User: The target is thymidine kinase from Eubacteriales.

Target sequence: MGKIEIITGPMFAGKTTELMRRLERYTLAGNNVVLFKPHIDSRTETEIATTSVRQQFSIPVLVLHKPIGIEAAVVAIDEAQFFGEWILTYVQSLKDQGKTVIISGLDMDAHRRPFGFMGQLMAIADSVSKLTAVCRCGEDAVYTWLKNSLPQPKGNLILIGDSERYEPRCRKCYASKT

Starting binder: SEYERRRRFVKEELRRLLYHILEELREDPGNDEDIRDVKMALKAMDRMSIDQLQDAKEAMMMFRYEYRKRR

The two are predicted to dock like this:
């Protein structure tokens, strides 16, 4: 019996780590798995990923441009917010084939609006895990906040580059705009 | 090691994304601050763990999405 699982939440919530954790467990249970990623580079078509914790496990990684037939029993889709509307029909088709589909992606953009087709994916899912990150104040962060060139916390090199533009925030800190 | 191979893979994905973003930013005037930020990210990648690289990739994909919408 097929199923659809969703892992979602703001930036920095550990969504991809949770996705890989689930894929490792399915692999250990004897399933063939594949990981789909959205197109980000026209030159790269197929790659093999290896989890950081298990050298004996490799997870095939494919860039997904369109619906394709796949033999794997477990299909993961990362960064699902970047796929077009066709992802909805594709995921339902995979479920109808008896496959387990695990989808990871941002629920909202930096303006607290639904991102891509994630809302529709959550509506058809059999389970939804909304992960949280840690706000600068220590509370659970549920929002991705866009910085307006404000000074960065010192000593955190992960905030250099584009990480300096976004941070996870709780409701109160998001509203503060500081 | 398996960790290093995985890390190099994610790092290469991010590098390619960043170069594509640089090309797009250079097509329009007024993007000097954004270009500087992307160049800083390119320099910082060598110090990032797998998780940090994945977070940076997600952030840069969001940035590109927003940039393309406002062009």
């Amino acid at each position: 019996m097929g199923k659809i699982e969703i892992i979602t939440g703001p930036m920095f919530a550990g969504k991809t780590t949770e996705l890989m954790r689930r894929l490792e467990r399915y692999t250990l249970a004897g399933n063939n798995v594949v990981l789909f990623k959205p197109h980000i580079d026209s030159r790269t078509e197929t790659e093999i990923a290896t989890t950081s914790v298990r050298q004996q496990f490799s997870i095939p990684v494919l860039v997904l441009h369109k619906p394709i037939g796949i033999e794997a029993a477990v299909v993961a889709i990362d960064e699902a917010q970047f796929f077009g509307e066709w992802i909805l029909t594709y995921v339902q088709s995979l479920k109808d084939q008896g496959k387990t589909v695990i989808i990871s992606g941002l629920d909202m953009d930096a303006h607290r609006r639904p991102f891509g087709f994630m809302g529709q994916l959550m509506a058809i899912a059999d389970s939804v895990s909304k992960l949280t990150a840690v706000c600068r104040c220590g509370e659970d962060a549920v929002y991705t906040w866009l910085k307006n060139s404000l000074p960065q916390p010192k000593g955190n090199l992960i905030l250099i580059g584009d990480s300096e533009r976004y941070e996870p925030r709780c409701r109160k800190c998001y509203a503060s705009k500081t | 090691s398996e960790y290093e191979r995985r890390r190099r893979f994610v790092k290469e994905e991010l590098r390619r994304l960043l170069y594509h973003i640089l090309e797009e930013l250079r097509e329009d005037p007024g993007n000097d601050e954004d270009i500087r930020d992307v160049k800083m990210a390119l320099k910082a990648m060598d110090r990032m763990s797998i998780d940090q690289l994945q977070d940076a990739k997600e952030a840069m994909m969001m940035f590109r999405y927003e940039y393309r919408k406002r062009r």

All structures and outcomes here are computed predictions, not laboratory measurements.

Assume the binder takes arginine 16 to phenylalanine, methionine 62 to glutamine, tyrosine 65 to phenylalanine and glutamate 66 to valine. Is binding predicted to drop?

Model: Yes, sharply, with no reliable placement on the target. Originally, Arg16 pairs with target Asp41, while Met62 and Tyr65 share target Phe115. Losing a salt bridge and putting polar glutamine in a greasy patch could both hurt. The starting design remains the current lead.

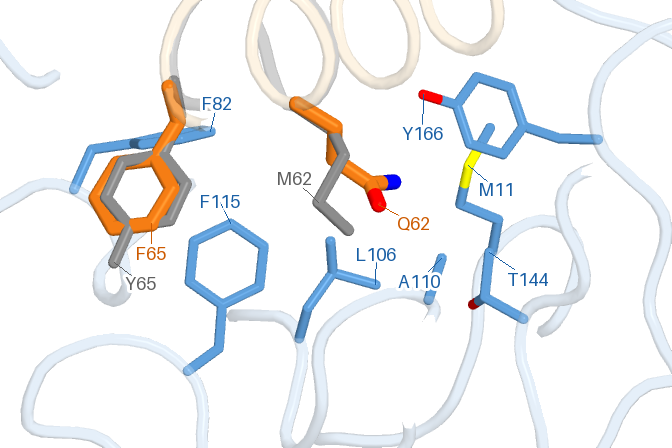
Methionine 62 to glutamine and tyrosine 65 to phenylalanine near target Met11, Phe82 and Phe115, with old side chains gray, new ones orange and target residues blue. Each close-up shows one of several predicted models, with close polar atoms joined by dashes; the text goes by what most predictions agree on, which may be fewer bonds.

User: Do glutamate 2 to lysine and glutamine 52 to methionine leave predicted binding intact?

Model: Yes, essentially untouched. The binder shifts, position 2 trades target Thr50 for Phe57, and Met52 reaches target Ile160, but binder Met61 leaves target Ile40. Gains and losses may cancel, and neither edit is kept.

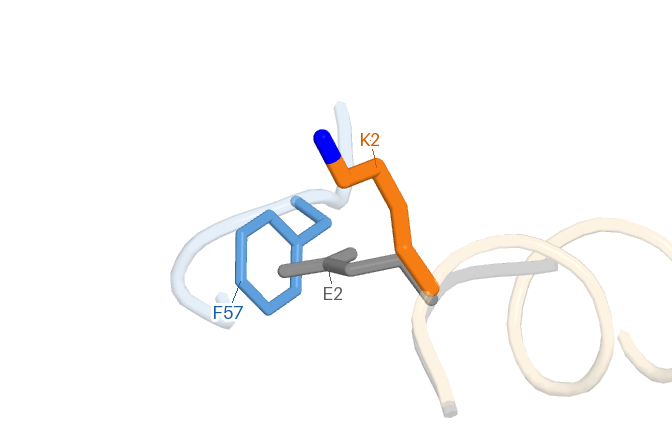
Glutamate 2 to lysine near target Phe57, with the old binder overlaid on the new pose.

User: Do arginine 16 to isoleucine, aspartate 34 to serine and aspartate 55 to glutamine weaken or strengthen the grip?

Model: They are predicted to weaken it greatly, leaving no dependable pose. Asp55 normally rests against target Phe12, while Arg16 and Asp34 form salt bridges with target Asp41 and Arg165. Neutral replacements cannot keep those pairings, a plausible reason for the loss.

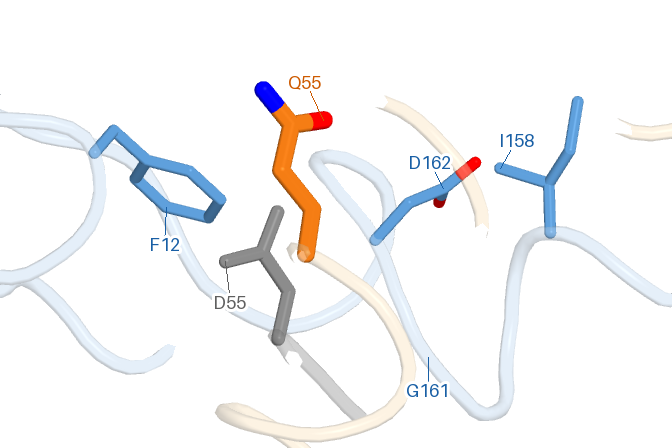
Aspartate 55 to glutamine near target Phe12 and Asp162.

User: Suppose we make arginine 5 to glutamate, arginine 6 to tryptophan and glutamine 54 to leucine. Does predicted binding fall?

Model: No, it rises substantially, and this variant becomes the current lead. In helix 1, Arg6 only grazes the target, whereas Trp6 lies against its Met20 and Thr51. Leu54 keeps glutamine's contact with target Thr16, and Glu5 stays peripheral. Burying more nonpolar surface probably helps, though no edit is tested alone.

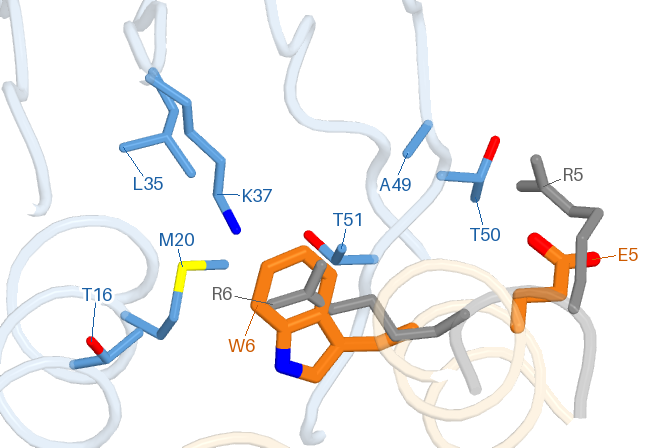
Arginine 6 to tryptophan and arginine 5 to glutamate near target Met20, Thr50 and Thr51.

User: Is binding expected to survive glutamate 2 to lysine, aspartate 55 to glutamate and tyrosine 65 to phenylalanine?

Model: No, it is predicted to fall far below the current lead. Position 2 moves from target Ser52 and Gln56 to Ser58, while Glu55 and Phe65 keep their aromatic partners. The binder shifts, breaking Arg16's salt bridge with target Glu47 and Ala59's contact with target Met11. The contacts do not single out a responsible edit.

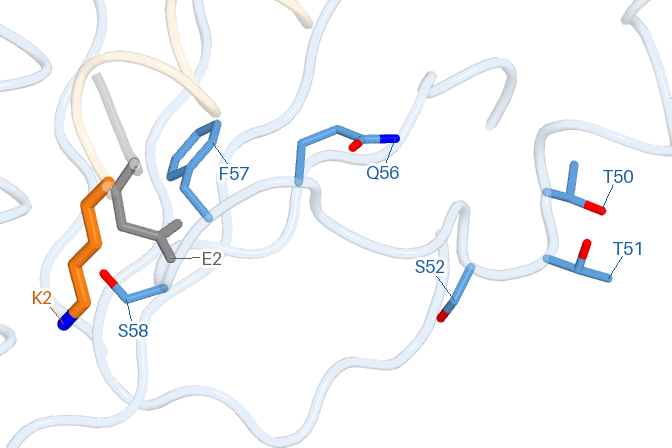
Glutamate 2 to lysine near target Ser52, Gln56 and Ser58.

User: Is the grip tighter or looser with glutamate 2 to tyrosine, aspartate 34 to glycine, alanine 41 to glutamine and alanine 56 to tyrosine?

Model: Looser, by prediction. Tyr2 reaches target Glu24 and Phe57, and Tyr56 gains a backbone hydrogen bond with target Asp162. However, Gln41 loosens alanine's contact with target Ile160, and in the shifted pose both positions 34 and 37 lose their salt bridges to target Arg165. Those losses may outweigh the gains.

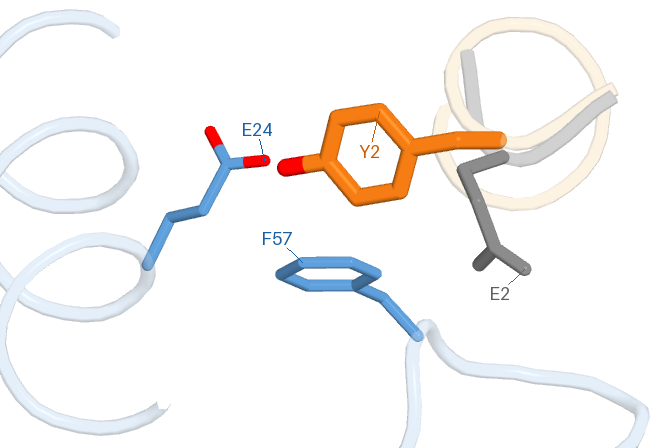
Glutamate 2 to tyrosine near target Glu24 and Phe57, with the old binder overlaid on the new pose.

User: Assume aspartate 37 to asparagine, glutamate 66 to isoleucine and arginine 70 to glutamate. Is binding predicted to drop?

Model: Yes, steeply. Asparagine resembles aspartate in shape but lacks the charge, and the salt bridge to target Arg165 disappears. Positions 66 and 70 hardly engage the target either way. The lost pairing may contribute, as may a shift that separates binder Ala59 from target Tyr166.

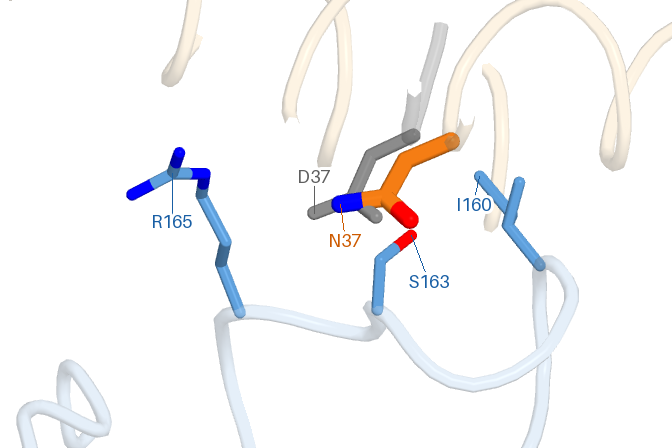
Aspartate 37 to asparagine near target Ile160 and Arg165.

User: Do tryptophan 6 to arginine and methionine 40 to lysine preserve binding?

Model: No, they impair predicted binding. The binder moves, and Arg6 meets target Phe57 instead of Met20 and Thr51. Position 40 has no lasting target contact in either form. This supports a role for tryptophan's broad ring, although Lys40 could also affect the binder's own fold.

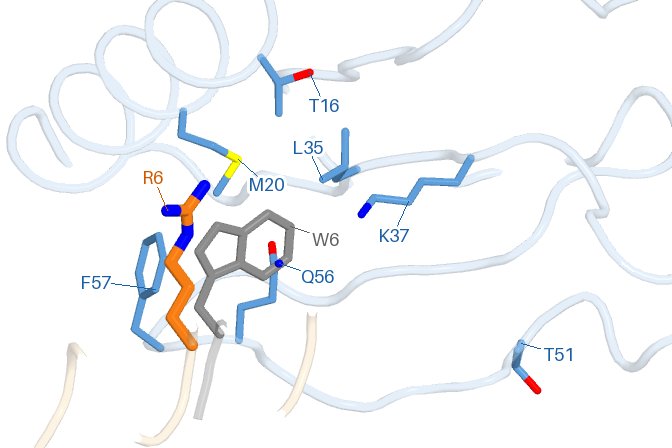
Tryptophan 6 to arginine near target Met20, Thr51 and Phe57.

User: Would histidine 20 to isoleucine and alanine 59 to valine weaken or strengthen the hold?

Model: Strengthen it, the predictions say, making this variant the current lead. Ile20 gives up a hydrogen bond to target Asp41 but stays against it and Ile40. Val59, in helix 3, keeps target Tyr166 and exchanges Met11 for Phe12. Binder Glu58 also moves away from the like charge of target Glu79. Better nonpolar fit and less repulsion may both contribute.

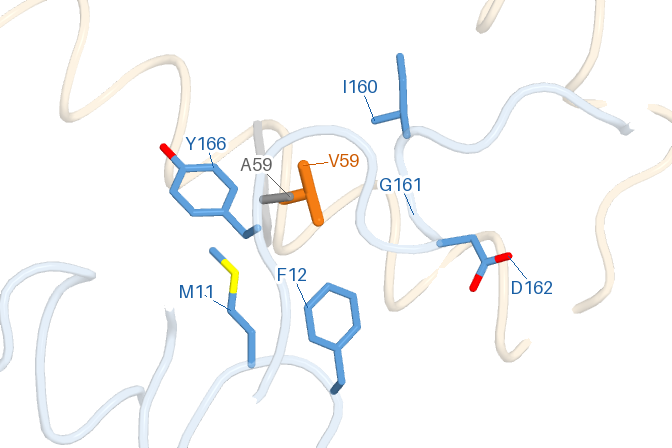
Alanine 59 to valine near target Met11, Phe12 and Tyr166.

User: Say we introduce glutamate 58 to arginine and valine 59 to proline. Does predicted binding decline?

Model: Yes, severely. Glu58 pairs with target Lys15 and hydrogen-bonds to the backbone of target Phe12. Arg58 finds target Glu79 and Asp162 instead, but sits near positive Lys15. Pro59 leaves target Phe12 and Tyr166 as the pose changes. Charge reversal and proline's tendency to disrupt helices are both plausible causes.

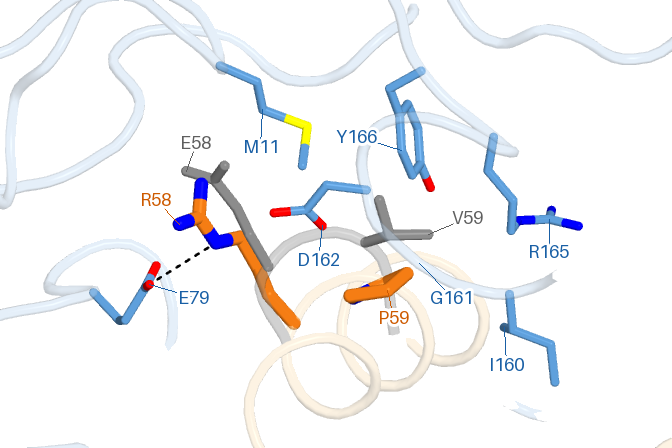
Glutamate 58 to arginine and valine 59 to proline near target Met11, Glu79, Asp162 and Tyr166.

User: Does binding hold up with leucine 17 to aspartate, aspartate 37 to lysine and methionine 40 to isoleucine?

Model: No, a large loss is predicted. Asp17 abandons leucine's contact with target Ile40, and binder position 40 stays off the interface. Asp37 has no stable partner in the current lead, while Lys37 pairs with target Glu164. That new bridge apparently cannot offset the lost packing and a shift that costs helix 1 further contacts.

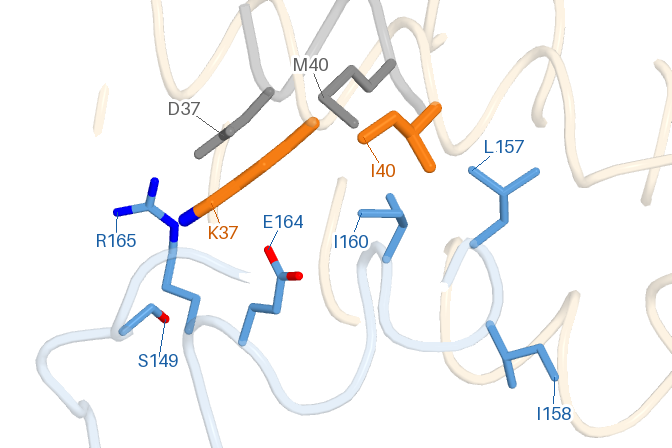
Aspartate 37 to lysine and methionine 40 to isoleucine near target Glu164 and Arg165.

User: Which way does the grip go with glutamate 2 to glutamine, isoleucine 20 to valine and glutamate 66 to valine?

Model: It is predicted to weaken. Gln2 stays beside target Val53, Arg54 and Gln55 but loses glutamate's hydrogen bonds to the target backbone. The shorter Val20 no longer reaches target Ile40, and position 66 remains marginal. Either loss could matter.

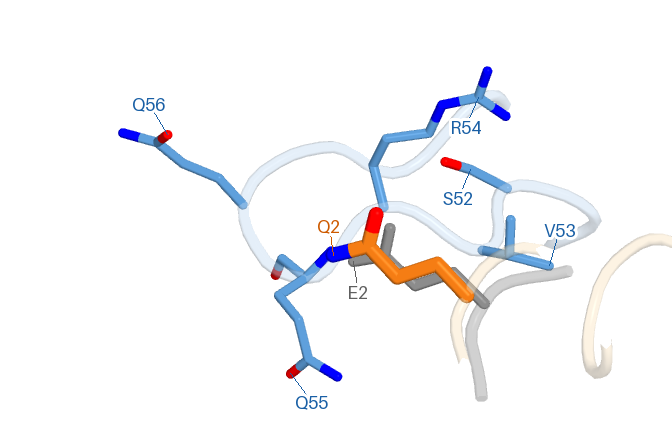
Glutamate 2 to glutamine near target Val53, Arg54, Gln55 and Gln56.

User: Assume isoleucine 20 to asparagine, methionine 60 to tyrosine, methionine 62 to phenylalanine and tyrosine 65 to methionine. Is a drop predicted?

Model: Yes, a large one. Asn20 hydrogen-bonds to target Asp41 but leaves Ile40. Phe62 and Met65 retain their predecessors' partners, and position 60 stays clear of the target. Binder Glu58 loses its bond to target Phe12 and approaches Glu79 again. The altered shapes may unsettle the fit despite keeping the same neighbours.

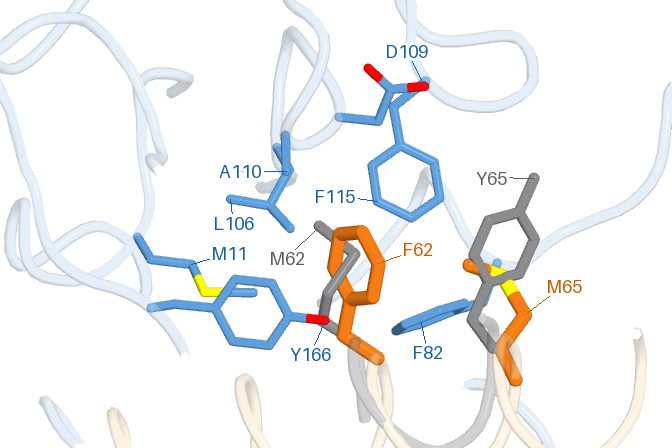
Methionine 62 to phenylalanine and tyrosine 65 to methionine near target Met11, Phe82, Phe115 and Tyr166.

User: Do glutamate 2 to methionine, phenylalanine 9 to leucine, glutamate 12 to methionine and glutamine 52 to arginine leave binding intact?

Model: Yes, and they improve predicted binding, giving a new current lead. Met2 leaves the target's Val53 to Gln56 stretch for Glu24, so glutamate's backbone bonds are evidently dispensable. Leu9 keeps only target Val61, and position 12 remains unengaged. Arg52 newly touches target Ile160 and hydrogen-bonds to its backbone. As the binder shifts, Trp6 gains target Leu35 and a hydrogen bond to Glu24, while Glu5 bonds to target Ser58. This reseating may explain the gain.

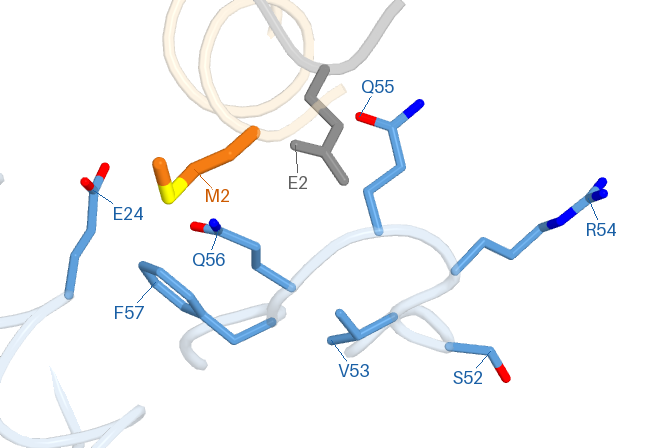
Glutamate 2 to methionine near target Glu24, Val53, Arg54 and Gln55.

User: Do glutamate 5 to leucine, aspartate 34 to serine, glutamate 58 to lysine and phenylalanine 63 to alanine loosen or tighten the grip?

Model: They are predicted to loosen it drastically, and no trustworthy pose emerges. The edits remove side chains that bond to target Ser58, Arg165 and Lys15, plus the ring lying on target Leu157. Lys58 could also repel target Lys15, but the blame cannot be apportioned.

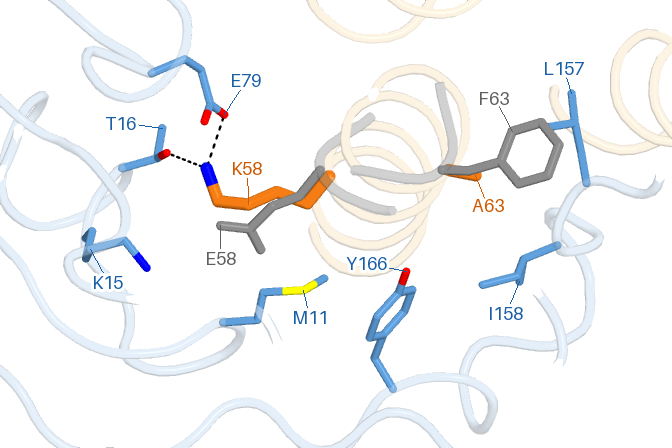
Glutamate 58 to lysine and phenylalanine 63 to alanine near target Lys15, Glu79 and Leu157.

User: Suppose we make leucine 17 to valine, aspartate 34 to isoleucine, methionine 62 to isoleucine and tyrosine 65 to aspartate. Does predicted binding fall?

Model: Yes, heavily, without a credible pose. Leu17 only brushes target Ile40, but Asp34 pairs with target Arg165, and Met62 and Tyr65 cover the patch around target Phe115. Losing the bridge, branching position 62 and placing a charge beside aromatic rings could each hurt.

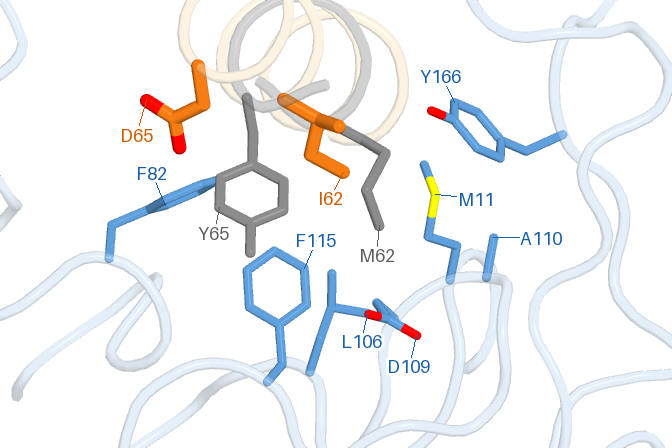
Methionine 62 to isoleucine and tyrosine 65 to aspartate near target Met11, Phe82, Phe115 and Tyr166.

User: Which design comes out best, and what does this target want?

Model: The best is the variant that introduces Met2, Leu9, Met12 and Arg52 while carrying forward Glu5, Trp6, Leu54, Ile20 and Val59. It is predicted to bind far better than the start, with a confidently modelled interface.

Final binder: SMYEEWRRLVKMELRRLLYIILEELREDPGNDEDIRDVKMALKAMDRMSIDRLLDAKEVMMMFRYEYRKRR

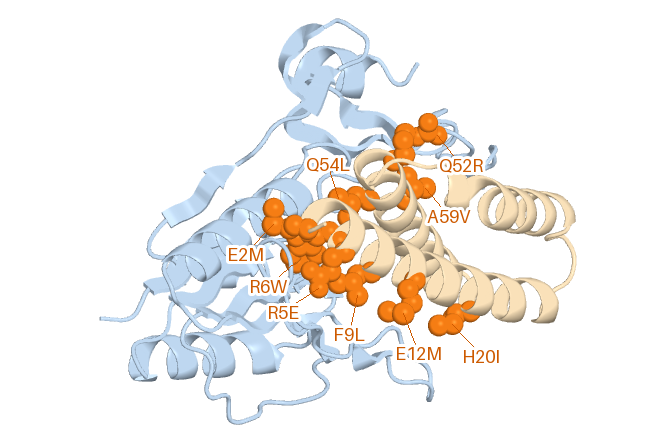
The whole final complex, with the target pale blue, the binder pale orange and side chains that differ from the start as orange spheres.

The predictions favor a largely nonpolar face on helix 3: Val59 against target Met11, Phe12 and Tyr166, flexible Met62 among target Met11, Phe115 and Tyr166, and aromatic Tyr65 on target Phe82 and Phe115. They also favor a large ring at binder position 6 and leucine at 54 around target Met20, and a nonpolar side chain at 20 long enough to reach target Ile40.

Around that packing, they favor acidic side chains at binder positions 58 and 34, facing target Lys15 and Arg165. Binder Asp37 and Arg52 hydrogen-bond to the target backbone at Leu157 and Ile160.

The changes to avoid, by these predictions, are a positive charge at 58, proline at 59, loss of aspartate at 34 or 37, and replacement of Met62 or Tyr65, even with similar residues. Because every variant combines edits, these preferences are inferences, and extra contacts or salt bridges do not guarantee better predicted binding.